Researcher: The target is a putative bacterial toxin-antitoxin system toxin component of the PIN family: MKIFFDTNVVVSAIITRGFSFDVIKDSIYKHEVFYTAYLLKEVQKVLSTKFPVSDKTIKNAVSLLKKYFIEGKTSPTIDKICRDPDDNQILADAVANEIEILITADKDLLVFKKYKGITIILPKDYWKL

The starting binder is a nanobody, numbered sequentially rather than by an antibody scheme: QVQLVESGGGLVQPGGSLRLSCVASGFTVSDYNMNWFRQAPGKEREFVAGVNWVTGSLYYADSVKGRFTVSRDDAKNTVYLQMNSLKPEDTGVYYCKRKDLYTLEKLWGQGTQVTVSS

Predicted complex (target, then binder):
Amino acid sequence: MKIFFDTNVVVSAIITRGFSFDVIKDSIYKHEVFYTAYLLKEVQKVLSTKFPVSDKTIKNAVSLLKKYFIEGKTSPTIDKICRDPDDNQILADAVANEIEILITADKDLLVFKKYKGITIILPKDYWKL
Amino acid sequence: QVQLVESGGGLVQPGGSLRLSCVASGFTVSDYNMNWFRQAPGKEREFVAGVNWVTGSLYYADSVKGRFTVSRDDAKNTVYLQMNSLKPEDTGVYYCKRKDLYTLEKLWGQGTQVTVSS
């Protein structure tokens, strides 16, 4: 299946070796996991602003994502998607890459359950696929 | 000490203009998604305009496109909402919102009242 992870899940996996890491590790083995230029920029910005990690550590994390994830395209068009739409570039990218499963902790996205053929689930629900 | 303070609201006639300011303290506005929302009496809070924290791209609700302009002044740590061609339907309390895309926590200002009435 074509899978896309939201920034919060990817960052959690990089910073911890916990639940999100296990989900991503299994997903790259069993499925097609995508990244986009926007996702990488957002992950890098979270890591540099929220955590005391070096630029070298951030570059290494990005290199690993590029190694195991499939490069997708960043959508030039952002749909007006949510009742509370903080800019949903991640969801627009998912639509542009024909993603089947979007994995996120963001309740603003989860409220849709399904959007333009994309099923939106929590990381814990990955194991039900 | 992390807070958002909106200002610039008031009473204005239809067709008039107002400029709202959202001054941030305790954090840098360019490190977060910053949005304007509004709430009319008896209605749900609705999105108005925003600035993407990664790209700097500007986003608008359809109801305000062409009339409202959002901007960010990083030197003043402030987000602005220029409101032109105001309509009675634009009446409400305008809130500035910060969203942390890692923790998913939202921070709201206290709001500023905008009233469009003849």

Where does it sit?

Modeller: Every structure and outcome here is a computed prediction rather than a laboratory measurement. The binder's CDR3 lysines pair with target D86, D106 and D108, while its Y102 rests against target V11, V46 and F51. CDR1 and CDR2 lie along the target's helical stretch from Y38 to K50, and framework F47 covers target P85. Each round is compared with the parent, the best design so far.

Researcher: What does Y32W+L104W do?

Modeller: It is predicted to diminish binding. In CDR1, Y32 hydrogen-bonds to target K50, whereas W32 only leans on it. In CDR3, W104 keeps the leucine's contacts with target A105 and D106, reaches N8 and hydrogen-bonds to D106. Hydrogen bonds to target K45 and E42 disappear elsewhere, so the polar losses may outweigh the gains. The parent stays.

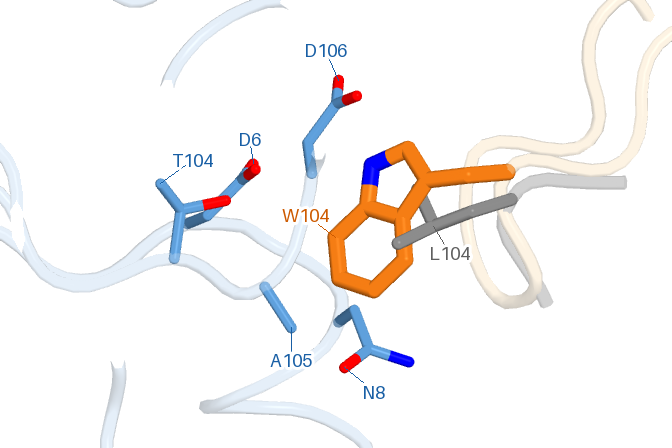
L104W is shown near target N8, A105 and D106, with the old side chain gray, the new one orange and target residues blue. Dashes in these pictures mark polar contacts in a single prediction; only those that persist from model to model count as bonds in the text.

Researcher: And Y32D+L104R, at the same positions?

Modeller: That pair is predicted to boost binding and becomes the parent. D32 replaces the hydrogen bond to target K50 with a salt bridge. R104 forms salt bridges with target D6, E42 and D106, where leucine offered only packing. Both charges complement their surroundings, but neither can take sole credit. The binder also shifts, and its W53 loses its hold on target E42.

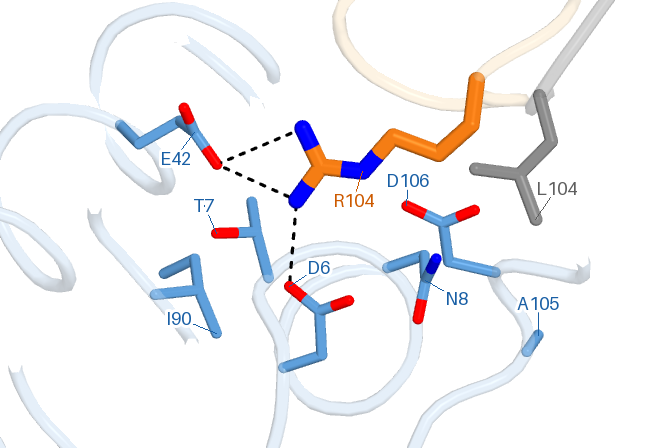
L104R is shown with target D6, E42 and D106.

Researcher: What about Y102R in CDR3?

Modeller: Predicted binding is greatly diminished. The parent's tyrosine nestles among target N8, V11, V46 and F51. Arginine gives up N8 and V11 and lies against target K50, while neighbouring binder L101 also loses packing. A positive charge probably suits this largely nonpolar patch poorly.

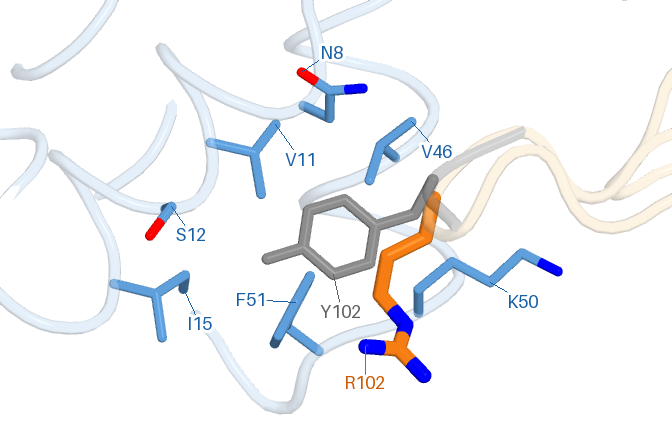
Y102R is shown among target N8, V11, V46, K50 and F51.

Researcher: How does N52T+L101E fare?

Modeller: It is predicted to diminish binding sharply. In CDR2, N52 hydrogen-bonds to target Y38 and D86, but threonine only grazes D86. In CDR3, L101 lies across target E42, K45 and V46, whereas glutamate retains the V46 packing and puts a negative charge near E42. The lost bonds, the repulsion or both could be responsible.

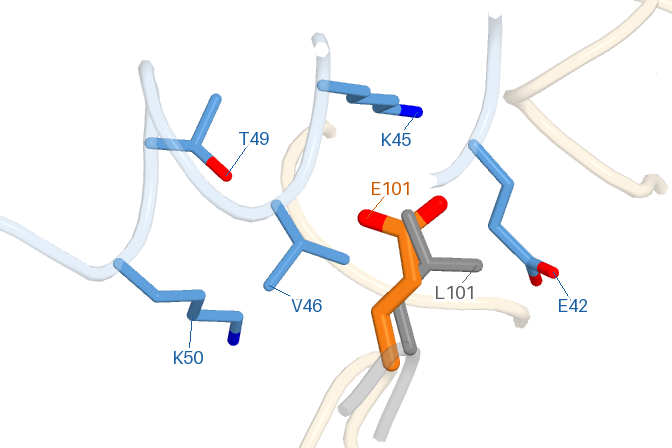
L101E is shown beside target E42, K45 and V46.

Researcher: What happens with L101Y alone?

Modeller: This mutation is predicted to diminish binding. Tyrosine still meets target E42 but loses the leucine's contacts with K45 and V46. A branched aliphatic side chain seems to fit this helix surface better than a large, flat ring.

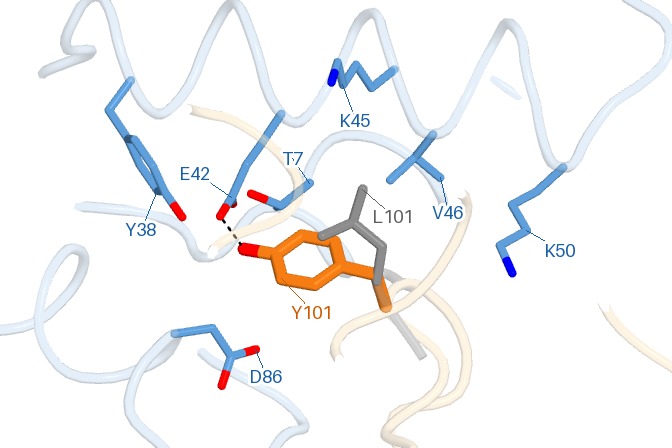
L101Y is shown with target E42, K45 and V46.

Researcher: And N35G+S57K?

Modeller: Together they are predicted to boost binding, and both carry forward. The contacts do not explain why. Glycine in CDR1 removes the hydrogen bond that the parent's N35 makes to target D84, and binder N33 loses its bond to target D86. In CDR2, S57 has no lasting contact and K57 merely brushes target P76.

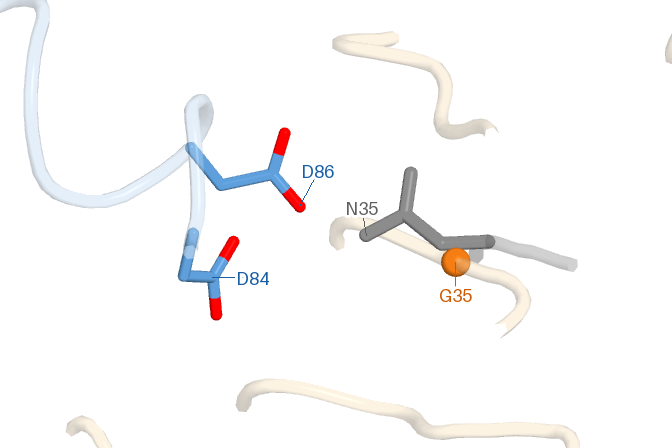
N35G is shown near target D84 and D86.

Researcher: What comes of D31L+Y102F?

Modeller: Binding is predicted to diminish greatly. In CDR1, L31 touches target T49 just as aspartate does, and F102 retains the tyrosine's packing partners. Elsewhere, binder S30 loses its backbone hydrogen bond to target K45, and binder N52 its packing against target Y38. The aspartate's charge or the tyrosine's hydroxyl may matter, but this round cannot separate them.

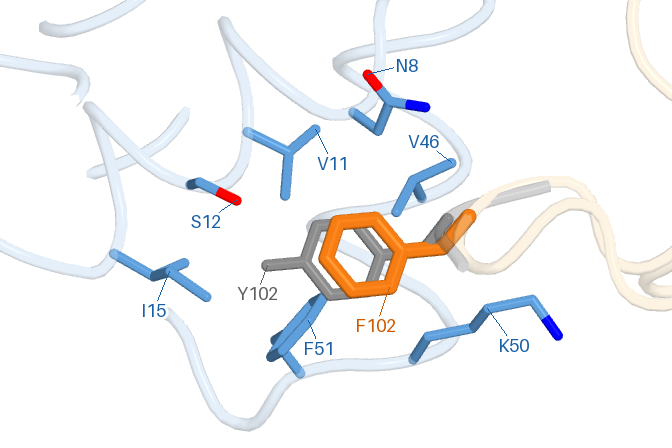
Y102F is shown among target N8, V11, V46 and F51.

Researcher: What does V51Y do in CDR2?

Modeller: It diminishes predicted binding. Valine hardly reaches target D86, and tyrosine finds no stable partner. Binder W53 gains packing against target K45, but packing is lost between binder N52 and target Y38, and between binder K99 and target D87. The bulky ring may act indirectly by disturbing the loops.

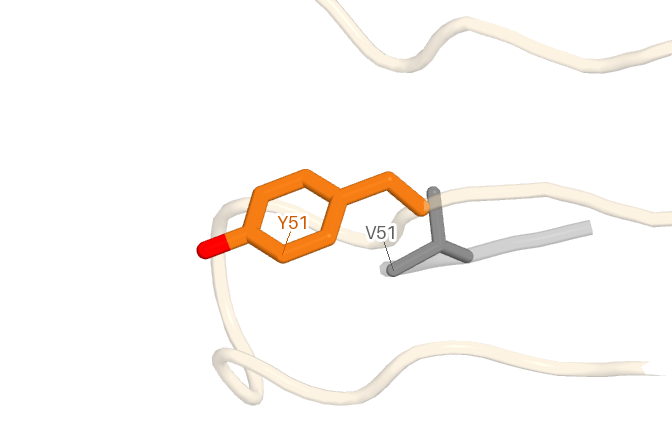
V51Y is shown with no target residue close enough to draw.

Researcher: And V51R+Y102Q?

Modeller: This combination is predicted to diminish binding severely. R51, like valine, only skims target D86. Q102 keeps the tyrosine's partners and adds hydrogen bonds to target S12 and the backbone of N8, yet binder S30, D31 and L101 lose contacts along the target helix. New hydrogen bonds may not repay the loss of an aromatic ring, though R51 could also be at fault.

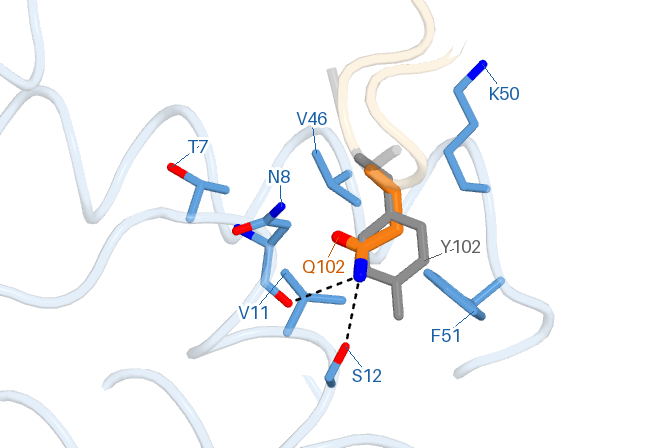
Y102Q is shown with target N8, V11, S12, V46 and F51.

Researcher: How about R104G+K106I, both in CDR3?

Modeller: They are predicted to diminish binding by a wide margin. Glycine abandons the arginine's salt bridges to target D6, E42 and D106. Isoleucine replaces the lysine's bridge to target D108 with a glancing touch. Leaving this acidic surface without those positive partners is the likely cost.

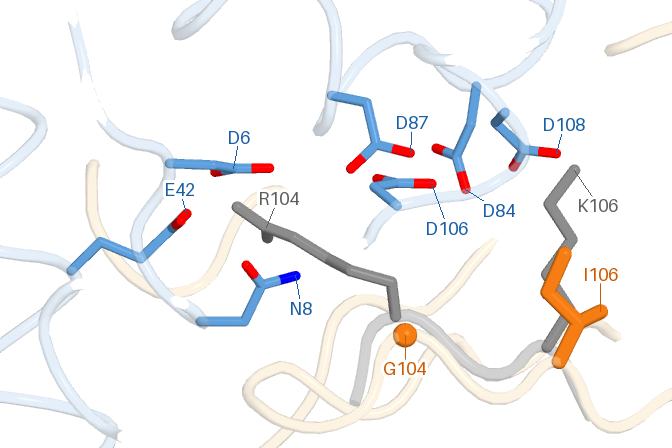
R104G+K106I is shown near target D6, E42, D106 and D108.

Researcher: What is the effect of W53A in CDR2?

Modeller: It is predicted to boost binding, so A53 joins the parent. The tryptophan, well engaged in the starting design, by now only grazes target K45. With alanine, the backbone hydrogen bond to K45 returns, and binder framework E44 gains a salt bridge to target R83. Removing an underused ring may let the loop settle closer.

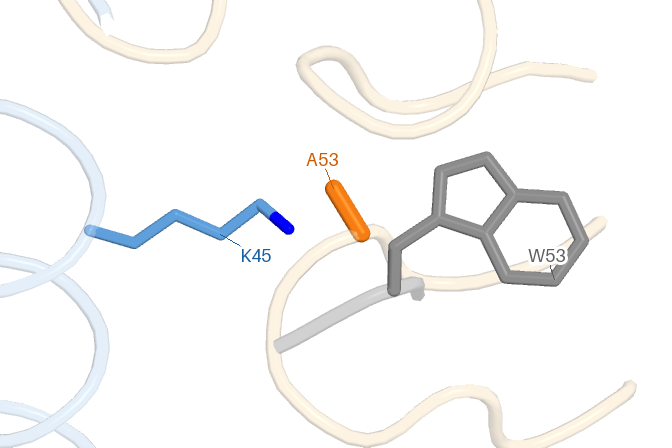
W53A is shown beside target K45.

Researcher: And K57R+L101H?

Modeller: Predicted binding diminishes steeply. Position 57 trades a faint contact with target P76 for an equally faint one with Q89. H101 hydrogen-bonds to target E42 and still lies against E42 and V46, but loses the leucine's contact with K45. Binder N52 also loses packing against target Y38. This fits a preference for leucine at 101, without isolating it.

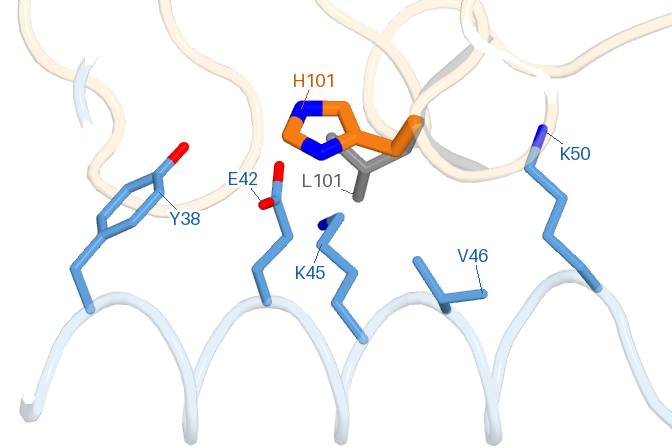
L101H is shown with target Y38, E42, K45 and V46.

Researcher: What does V51I+Y102K give?

Modeller: The pair is predicted to diminish binding. I51 stays as marginal to target D86 as valine. K102 behaves like the earlier arginine, keeping target V46 and F51, losing N8 and V11, and meeting K50. Binder F37 and K99 also lose packing. Again, a positive side chain seems a poor substitute for tyrosine here.

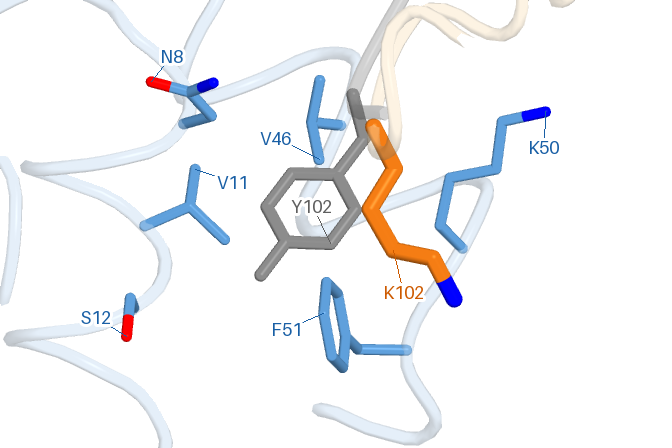
Y102K is shown among target N8, V11, V46, K50 and F51.

Researcher: How does D31P+K99E compare?

Modeller: Binding is predicted to diminish. In CDR3, K99 forms salt bridges with target D87, D106 and D108; glutamate loses them and faces the like charge of D108. P31 preserves the contact with target T49, but adjacent binder S30 loses its backbone bond to target K45. Charge reversal is a plausible cause, and proline's rigid backbone may contribute.

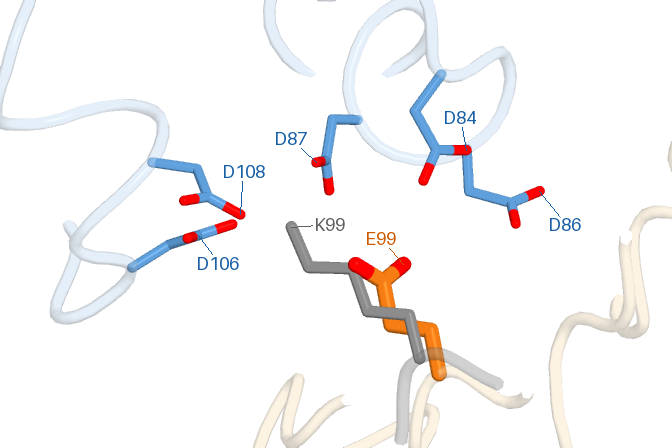
K99E is shown near target D87, D106 and D108.

Researcher: What about Y102L+R104G?

Modeller: These mutations diminish predicted binding. L102 keeps the tyrosine's packing partners and adds target K50, while G104 again forfeits the bridges to target D6, E42 and D106. Those bridges are the likelier explanation. The setback is smaller than with R104G+K106I, hinting that binder K106 matters too, although the parents differ.

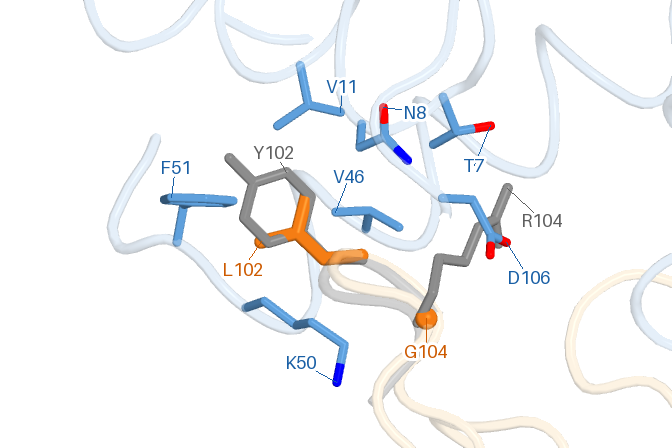
Y102L+R104G is shown with target N8, V11, V46, F51 and D106.

Researcher: And D31Y+L101F?

Modeller: It is predicted to diminish binding greatly. Y31 still touches target T49, and F101 meets target E42, K45 and V46 as leucine does. Only the packing of binder N52 against target Y38 disappears, so the contacts explain little of so large a drop.

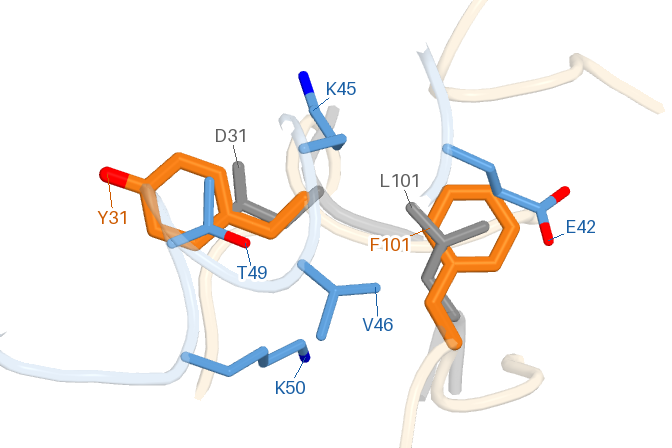
D31Y+L101F is shown beside target E42, K45, V46 and T49.

Researcher: Which design comes out best overall?

Modeller: The one carrying Y32D+N35G+W53A+S57K+L104R. Together these are predicted to boost binding greatly over the start, and the interface is modelled with confidence.

Its sequence is: QVQLVESGGGLVQPGGSLRLSCVASGFTVSDDNMGWFRQAPGKEREFVAGVNAVTGKLYYADSVKGRFTVSRDDAKNTVYLQMNSLKPEDTGVYYCKRKDLYTREKLWGQGTQVTVSS

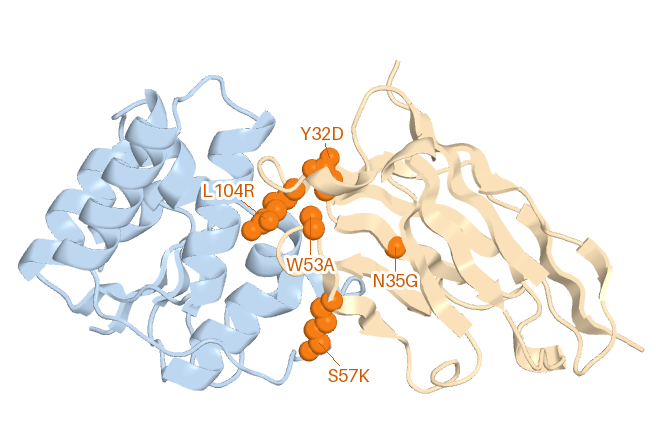
The whole final complex is shown with the target pale blue, the binder pale orange and the side chains that differ from the start as orange spheres.

Researcher: So what does this target want from a binder?

Modeller: The predictions favor complementary charges around a nonpolar centre. Binder K97, K99, R104 and K106 supply positive charge to the target's acidic surface of D6, E42, D84, D87, D106 and D108. Binder D32 and D100 pair with target K50, while framework E44 and D62 meet target R83 and K80.

For packing, they favor leucine at binder 101 against the target helix and tyrosine at 102 against target V11, V46 and F51. In CDR2, binder N52, V54 and T55 cover target Y38, and a small side chain suits position 53 in this pose.

They disfavor stripping or reversing the CDR3 positive charges, putting a positive charge at 102, and placing a bulky ring at 51 or 101. Every replacement of binder D31 also accompanies weaker predicted binding, though always alongside another mutation, so keeping aspartate there is the cautious choice.